Engineer: The antibody fragment covers a patch of helix faces and an adjoining loop on an acyl-CoA-binding protein from Bacteroidota.

Target: MTIEEQFEIAKQKILTLEEKPGNETMLELYRFNKQAIVGDLNIDPPKMFDFVAAAKYNAWKSVTGMSREEAMSKYINLVETLTENKRKMY

Starting design: VH: QVQLVQSGSELKKPGASVKVSCKASGYTITSNPMNWVRQAPGQGLEWMGWIREGAGLTTYAQGFTGRFVFSLDTSVSTAYLQISSLKAEDTAVYYCARALSERRGGKPPVLGMDVWGQGTTVTVSS VL: DIQMTQSPSTLSASVGDRVTITCRASQSISSWLAWYQQKPGKAPKLLIYKASTLQSGVPSRFSGSGSGTEFTLTISSLQPDDFATYYCQQLYNIYLTFGQGTKLEIK

Predicted complex (target, then binder):
Amino acid sequence: MTIEEQFEIAKQKILTLEEKPGNETMLELYRFNKQAIVGDLNIDPPKMFDFVAAAKYNAWKSVTGMSREEAMSKYINLVETLTENKRKMY
Amino acid sequence: QVQLVQSGSELKKPGASVKVSCKASGYTITSNPMNWVRQAPGQGLEWMGWIREGAGLTTYAQGFTGRFVFSLDTSVSTAYLQISSLKAEDTAVYYCARALSERRGGKPPVLGMDVWGQGTTVTVSS
Amino acid sequence: DIQMTQSPSTLSASVGDRVTITCRASQSISSWLAWYQQKPGKAPKLLIYKASTLQSGVPSRFSGSGSGTEFTLTISSLQPDDFATYYCQQLYNIYLTFGQGTKLEIK
Repeated sequence: MTIEEQFEIAKQKILTLEEKPGNETMLELYRFNKQAIVGDLNIDPPKMFDFVAAAKYNAWKSVTGMSREEAMSKYINLVETLTENKRKMY
Repeated sequence: QVQLVQSGSELKKPGASVKVSCKASGYTITSNPMNWVRQAPGQGLEWMGWIREGAGLTTYAQGFTGRFVFSLDTSVSTAYLQISSLKAEDTAVYYCARALSERRGGKPPVLGMDVWGQGTTVTVSS
Repeated sequence: DIQMTQSPSTLSASVGDRVTITCRASQSISSWLAWYQQKPGKAPKLLIYKASTLQSGVPSRFSGSGSGTEFTLTISSLQPDDFATYYCQQLYNIYLTFGQGTKLEIK
């Protein structure tokens, strides 16, 4: 199974969570997905008053230079952690 | 009375680390973003970034995304700047400064920096 | 990246003079600009925010004007206490860029 196929499977697995992950985890998923699909940050800095845009921008910028394969691997591992922990609950 | 009091001057060798503290009083430290500003000897002001509570809301200026770490300890109303792998060019005065906002809870827009610490001189020499 | 360019870099003036310092932004920043005064060995002091709003406790001889890309700080009658370095700062986006400073010296 290619890393690309594993990545697509992970994107479907995340939809099976009963509860939305916390904001920090959501930003981690966002940054690895964005880096994997688009590559390095390529947008202008957001306006001062846009909290959501600022958090996303900062998260994506923090993975500048990460390879496509590494970003996919980190996304996959994070999804496995989230879905595996859910399965181990009583 | 709103006050920011910084830790004392530091003399360091290259390769060491330093942690500058900025203790806030007269307001709740989390209600406004805390800026860090660098000024090298004889140079202008350089915005390093700011820390604010919330996932992904801490911002580092270009050039400050590596060896520079902002942190906050709300239990002692103190902001911290940590600089690792110190270089001679890190020799500067470092200021903390409170963001000014006209909105409750320090919400955007930020209008300036209305309260400043006294500055902490960090000297890095062989 | 929003660049802030101040002019002049250094200005010599006498007590009683009218002084104007200019700050230019590389793109429109609307009115999201602050002015600071700094004396040697001291922290900067906020003078003006939102381009033209005077901070509490700042003498009325200080005024700010402009919007978009061109901004001015004016001191209507220079006092001995006003010899300092002045900085503008943009607050339009999440990077709060300073100008390089204007040193105001006694003539």

What holds them together?

Analyst: Heavy CDR-H2 lies against the helices, while CDR-H3 and light CDR-L3 gather around the target's loop at Met48. All structures and binding outcomes here are computed, and none is backed by experiment. Numbering is sequential along each chain, with antibody residues marked heavy or light.

Engineer: What does light Ile94Leu do?

Analyst: Predicted affinity decreases. The isoleucine, in CDR-L3, rests on target Pro46 and Tyr57 and shares a backbone hydrogen bond with Pro46. The variant has no reliable pose, so why this modest change hurts here is unclear.

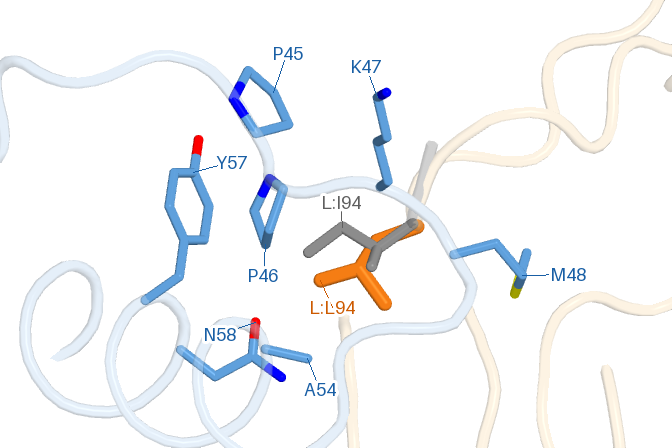
Light Ile94Leu overlaid on the earlier pose near target Pro46 and Tyr57, with the old side chain gray, the new orange and target residues blue. Dashes in these pictures mark polar contacts in a single prediction; some don't hold up in repeat predictions, and the text doesn't count them.

Engineer: And heavy Leu57Tyr with Thr59Gln?

Analyst: That is expected to be a weaker binder. In CDR-H2, the leucine covers target Phe51 and Ala55, and the threonine hydrogen-bonds to target Asn58. Larger replacements may fit poorly, though the new arrangement is uncertain.

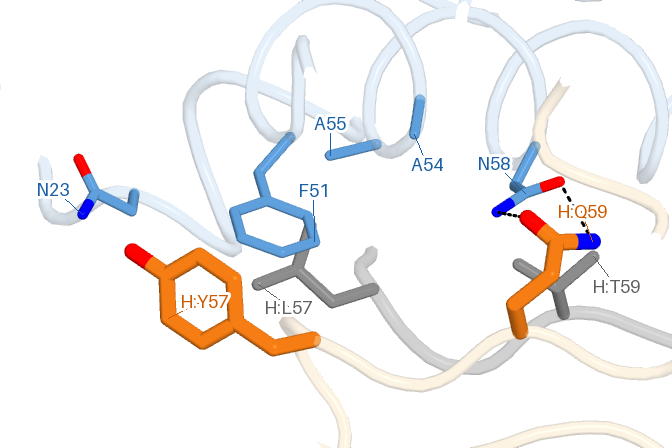
Heavy Leu57Tyr and Thr59Gln near target Phe51, Ala55 and Asn58.

Engineer: Next comes heavy Arg52His with light Asn93Asp.

Analyst: Predicted affinity is lower. The arginine lies against target Phe51 and the asparagine against target Pro45. One mutation shortens a side chain and the other adds negative charge, but neither can be singled out, and no dependable pose emerges.

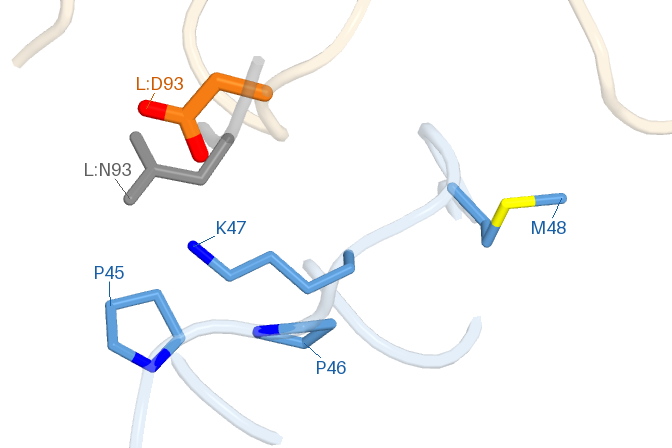
Light Asn93Asp beside target Pro45, Pro46, Lys47 and Met48.

Engineer: What about heavy Ser101Tyr?

Analyst: It is predicted to boost binding and becomes the running best. This CDR-H3 serine makes no consistent contact, whereas tyrosine just reaches target Phe51. The ring may help enclose that hydrophobic patch, although so faint a touch explains little.

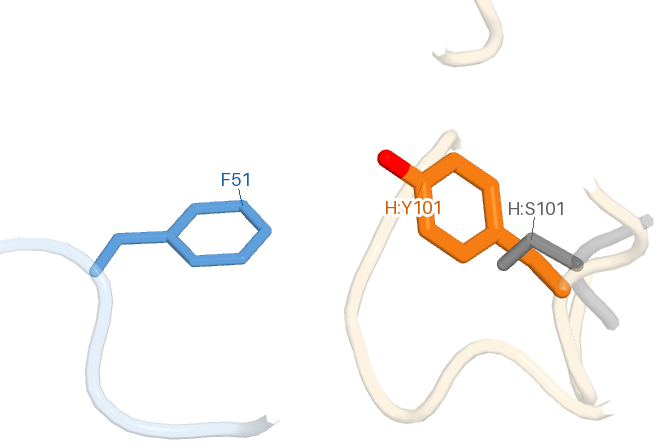
Heavy Ser101Tyr with target Phe51.

Engineer: Now heavy Arg52Leu plus Ala55Met?

Analyst: Predicted affinity decreases. The pair replaces the arginine on target Phe51 and puts a long, nonpolar chain where alanine meets target Asn23 and Glu24. Either could disturb CDR-H2, and the variant cannot be placed with confidence.

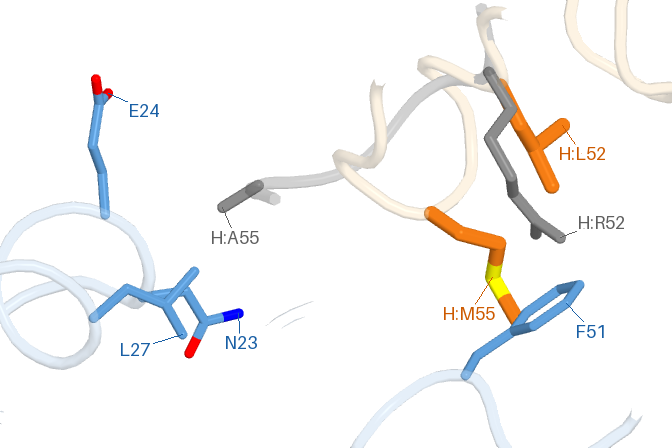
Heavy Ala55Met and Arg52Leu overlaid on the earlier pose near target Asn23, Glu24 and Phe51.

Engineer: How does light Leu91Thr fare?

Analyst: It is expected to be a weaker binder, with an uncertain pose. The leucine only grazes target Met48, so it may matter more for supporting CDR-L3 than for direct contact.

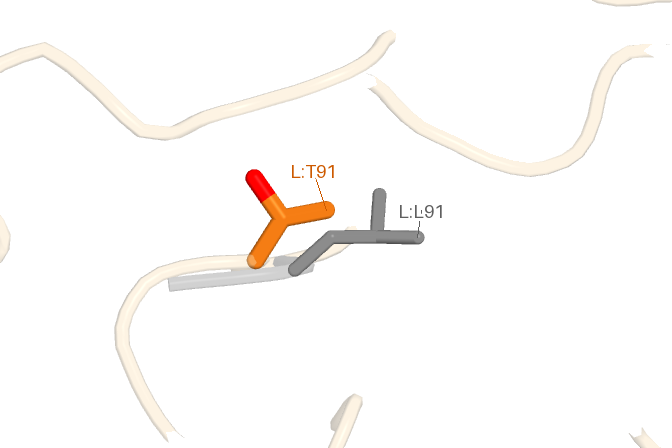
Light Leu91Thr, with no target residue close enough to draw.

Engineer: Take heavy Ala55Ile with light Leu91Met.

Analyst: Predicted affinity is far lower. Branched isoleucine might crowd target Asn23 and Glu24, while methionine alters the residue skimming target Met48. With no trustworthy pose, the cause stays open.

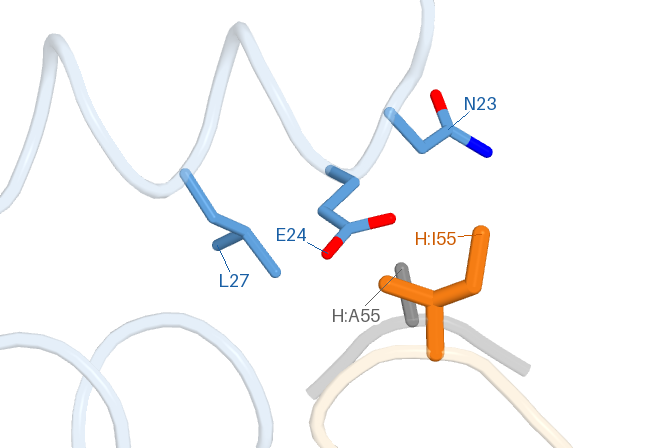
Heavy Ala55Ile near target Asn23, Glu24 and Leu27.

Engineer: And heavy Val110Phe?

Analyst: Predicted affinity is about the same, so valine stays. Both side chains lean on target Met48 from CDR-H3, and heavy Trp50 gains contact with target Phe51. There seems to be room for a ring, but no reward.

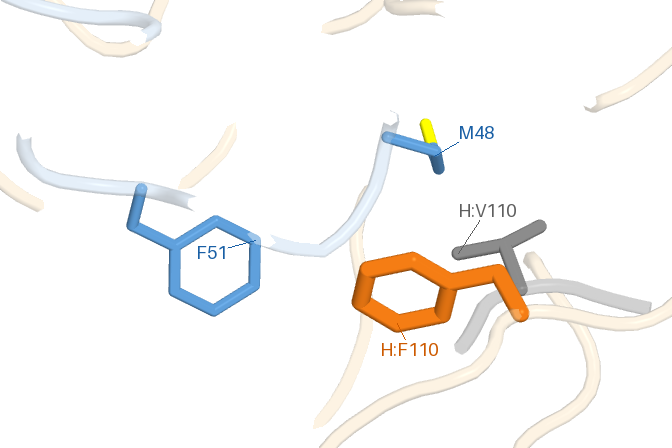
Heavy Val110Phe with target Met48 and Phe51.

Engineer: What happens with heavy Trp50Leu and light Ile94Tyr?

Analyst: They are predicted to diminish binding sharply, leaving no convincing pose. Tryptophan offers target Met48 a broad surface that leucine may not match, and tyrosine adds bulk beside target Pro46 and Tyr57. Either could be responsible.

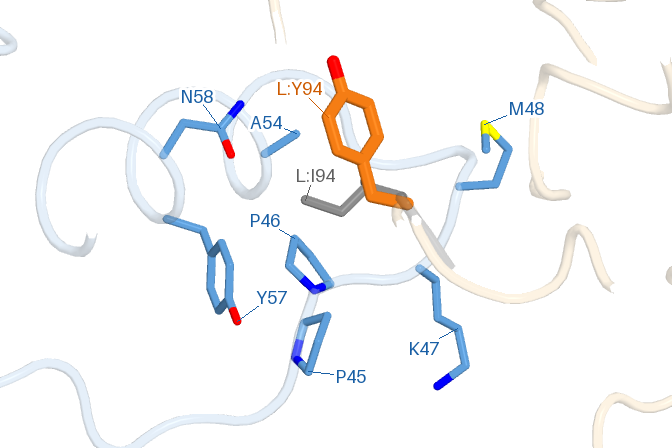
Light Ile94Tyr overlaid on the earlier pose near target Pro46, Met48 and Tyr57.

Engineer: Then heavy Leu57Phe with Tyr101Asp?

Analyst: Predicted affinity decreases. Both original residues border target Phe51. A rigid ring replacing leucine, or a charge near that hydrophobic patch, could be costly, but the new contacts are unresolved.

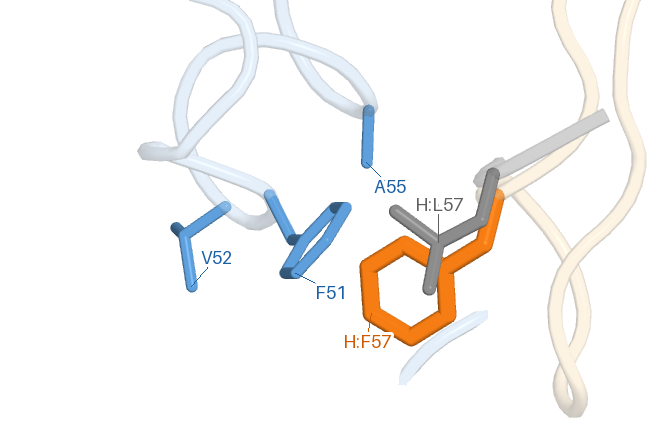
Heavy Leu57Phe near target Phe51, Val52 and Ala55.

Engineer: What does heavy Pro109Ala bring?

Analyst: Predicted affinity increases greatly, making this the running best. Proline brushes target Met48, while alanine has no lasting contact. Heavy Pro33 now meets target Met48 and Phe51, although hydrogen bonds vanish from heavy Gln62 to target Lys61 and from light Tyr92 to Met48's backbone. Removing proline's constraint may let CDR-H3 relax and the antibody settle differently.

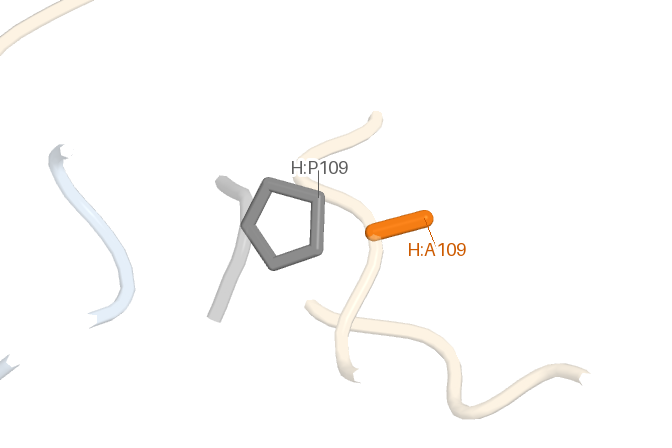
Heavy Pro109Ala, with the old binder overlaid on the new pose and no target residue close enough to draw.

Engineer: And heavy Arg52Tyr?

Analyst: That is expected to be a much weaker binder. Tyrosine still contacts target Phe51, but heavy Pro33 loses that residue, and heavy Ala55 leaves target Asn23 and Glu24. The stiff, uncharged ring seems to keep its own contact at its neighbours' expense.

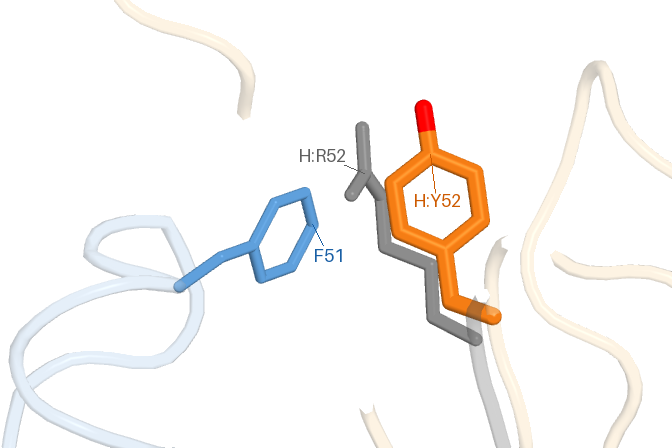
Heavy Arg52Tyr with target Phe51.

Engineer: How about heavy Arg52Lys with Pro108Val?

Analyst: Predicted affinity is higher, and both join the running best. Lysine stays on target Phe51, valine keeps proline's contact with target Phe49, and light Tyr92 regains its backbone bond to target Met48. Lysine preserves a flexible, positive chain and valine may loosen CDR-H3, but this step cannot divide the credit.

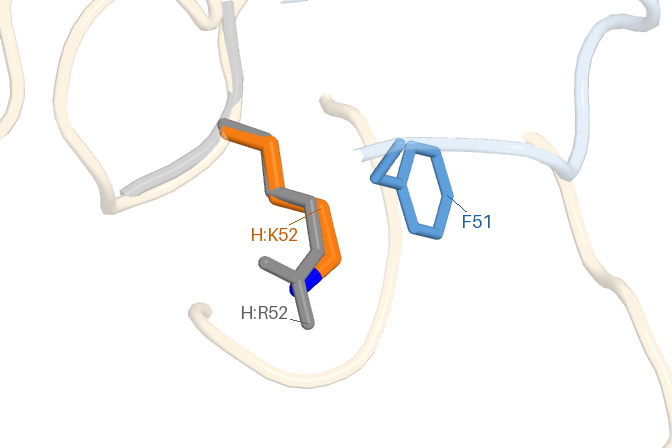
Heavy Arg52Lys with target Phe51.

Engineer: Next is heavy Leu57Gly with light Tyr92Pro.

Analyst: Predicted affinity decreases steeply, and no firm pose remains. Glycine removes the side chain covering target Phe51 and Ala55. Proline replaces the ring against target Lys47 and restricts a backbone that bonds to target Met48. Both are plausible causes.

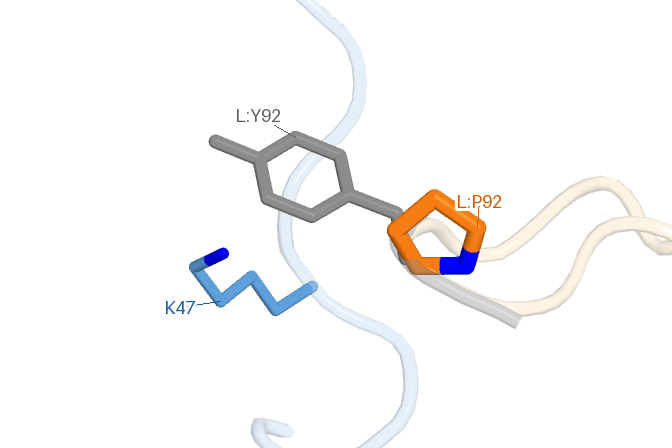
Light Tyr92Pro beside target Lys47.

Engineer: What about heavy Ala55Gly and Leu57Ser?

Analyst: The pair is predicted to diminish binding greatly. Trimming these residues probably strips packing from target Asn23, Glu24, Phe51 and Ala55, though the resulting pose is unreliable.

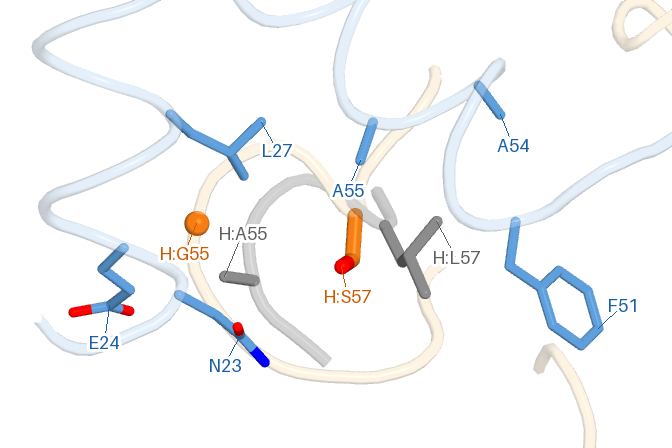
Heavy Ala55Gly and Leu57Ser near target Asn23, Glu24, Phe51 and Ala55.

Engineer: And heavy Gly56Phe with light Ile94Leu?

Analyst: This is expected to be a stronger binder and becomes the running best. Phenylalanine keeps glycine's backbone bond to target Asn58 and spreads across Leu27, Glu28, Arg31, Ala55, Asn58 and Ala59 on the target's helices. Leucine retains isoleucine's contacts and adds target Pro45 and Ala54.

Heavy Tyr101 and Val110 gain target Phe49, while heavy Ala55 loses target Asn23 and light Tyr92 loses its backbone bond. Since light Ile94Leu alone lowers predicted affinity in the starting design, the ring is the likelier contributor, but the background has changed.

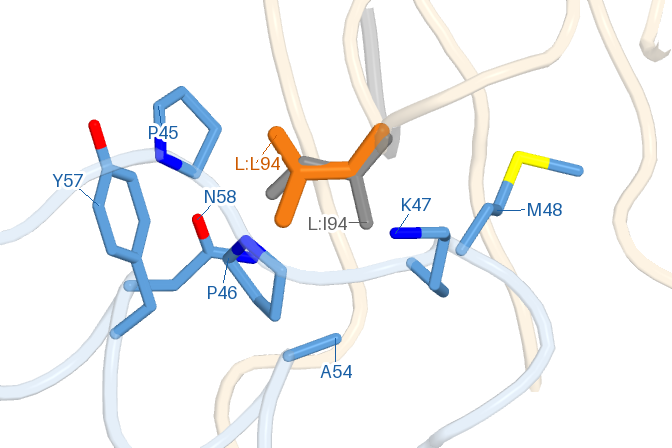
Light Ile94Leu among target Pro45, Pro46, Ala54 and Tyr57.

Engineer: Now light Tyr92Arg with Leu94Tyr?

Analyst: Predicted affinity is much lower. Arginine scarcely reaches target Lys47, perhaps because like charges repel. The new tyrosine adds contact with target Met48 and a hydrogen bond to target Asn58, but light Tyr95 stops packing against target Tyr57. Local gains need not improve the whole interface.

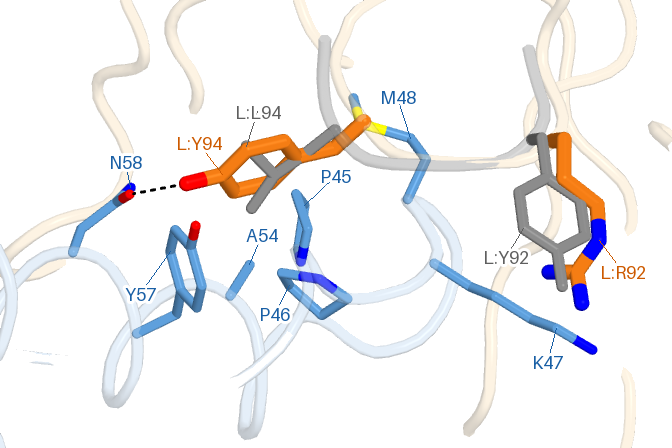
Light Leu94Tyr and Tyr92Arg near target Lys47, Met48, Tyr57 and Asn58.

Engineer: What does heavy Phe56Leu do?

Analyst: Predicted affinity decreases sharply. Leucine keeps target Leu27, Ala59 and the backbone bond to Asn58, but gives up packing on Glu28, Arg31, Ala55 and Asn58. Heavy Ala55 also loses target Glu24. Hydrophobicity alone seems insufficient here without the ring's breadth.

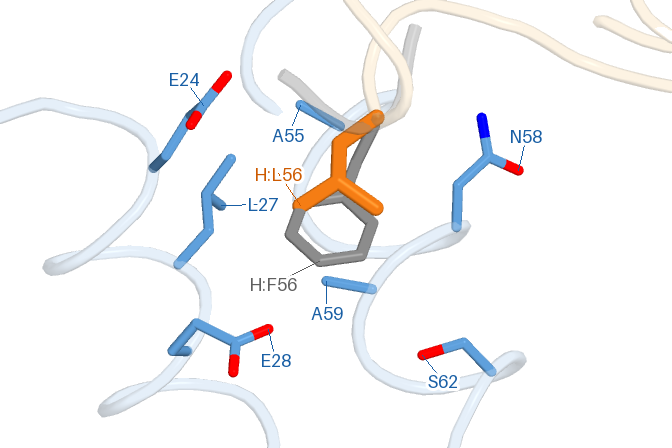
Heavy Phe56Leu near target Leu27, Glu28, Asn58 and Ala59.

Engineer: Which design comes out best overall?

Analyst: The one carrying heavy Arg52Lys, Gly56Phe, Ser101Tyr, Pro108Val and Pro109Ala with light Ile94Leu. Its modelled interface is confident, and its predicted affinity is far higher than at the start.

Final design: VH: QVQLVQSGSELKKPGASVKVSCKASGYTITSNPMNWVRQAPGQGLEWMGWIKEGAFLTTYAQGFTGRFVFSLDTSVSTAYLQISSLKAEDTAVYYCARALYERRGGKVAVLGMDVWGQGTTVTVSS VL: DIQMTQSPSTLSASVGDRVTITCRASQSISSWLAWYQQKPGKAPKLLIYKASTLQSGVPSRFSGSGSGTEFTLTISSLQPDDFATYYCQQLYNLYLTFGQGTKLEIK

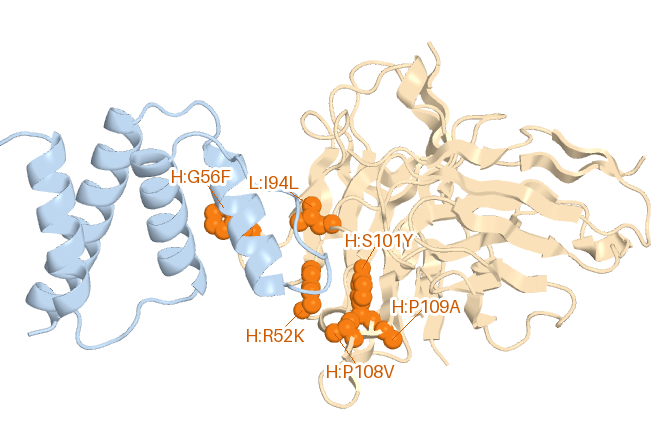
The whole final complex, with the target pale blue, the binder pale orange and side chains differing from the start as orange spheres.

Engineer: So what does this target want from a binder?

Analyst: The predictions favor hydrophobic cover for its Met48, Phe49 and Phe51, supplied by heavy Pro33, Trp50, Leu57, Tyr101, Val108 and Val110 and light Leu96. They favor a broad ring at heavy 56 across the helices, a flexible positive chain at heavy 52, and alanine over proline at heavy 109. Hydrogen bonds tie heavy Phe56, Thr58 and Thr59 to target Asn58, and light Tyr95 to target Lys61. An aliphatic residue at light 94 holds target Pro46, beside light Tyr92 on target Lys47.

They disfavor tyrosine at heavy 52, leucine at heavy 56 and threonine at light 91. Resizing heavy Ala55 or Leu57, replacing light Tyr92 and putting tyrosine at light 94 also look best avoided, though that evidence comes only from paired mutations.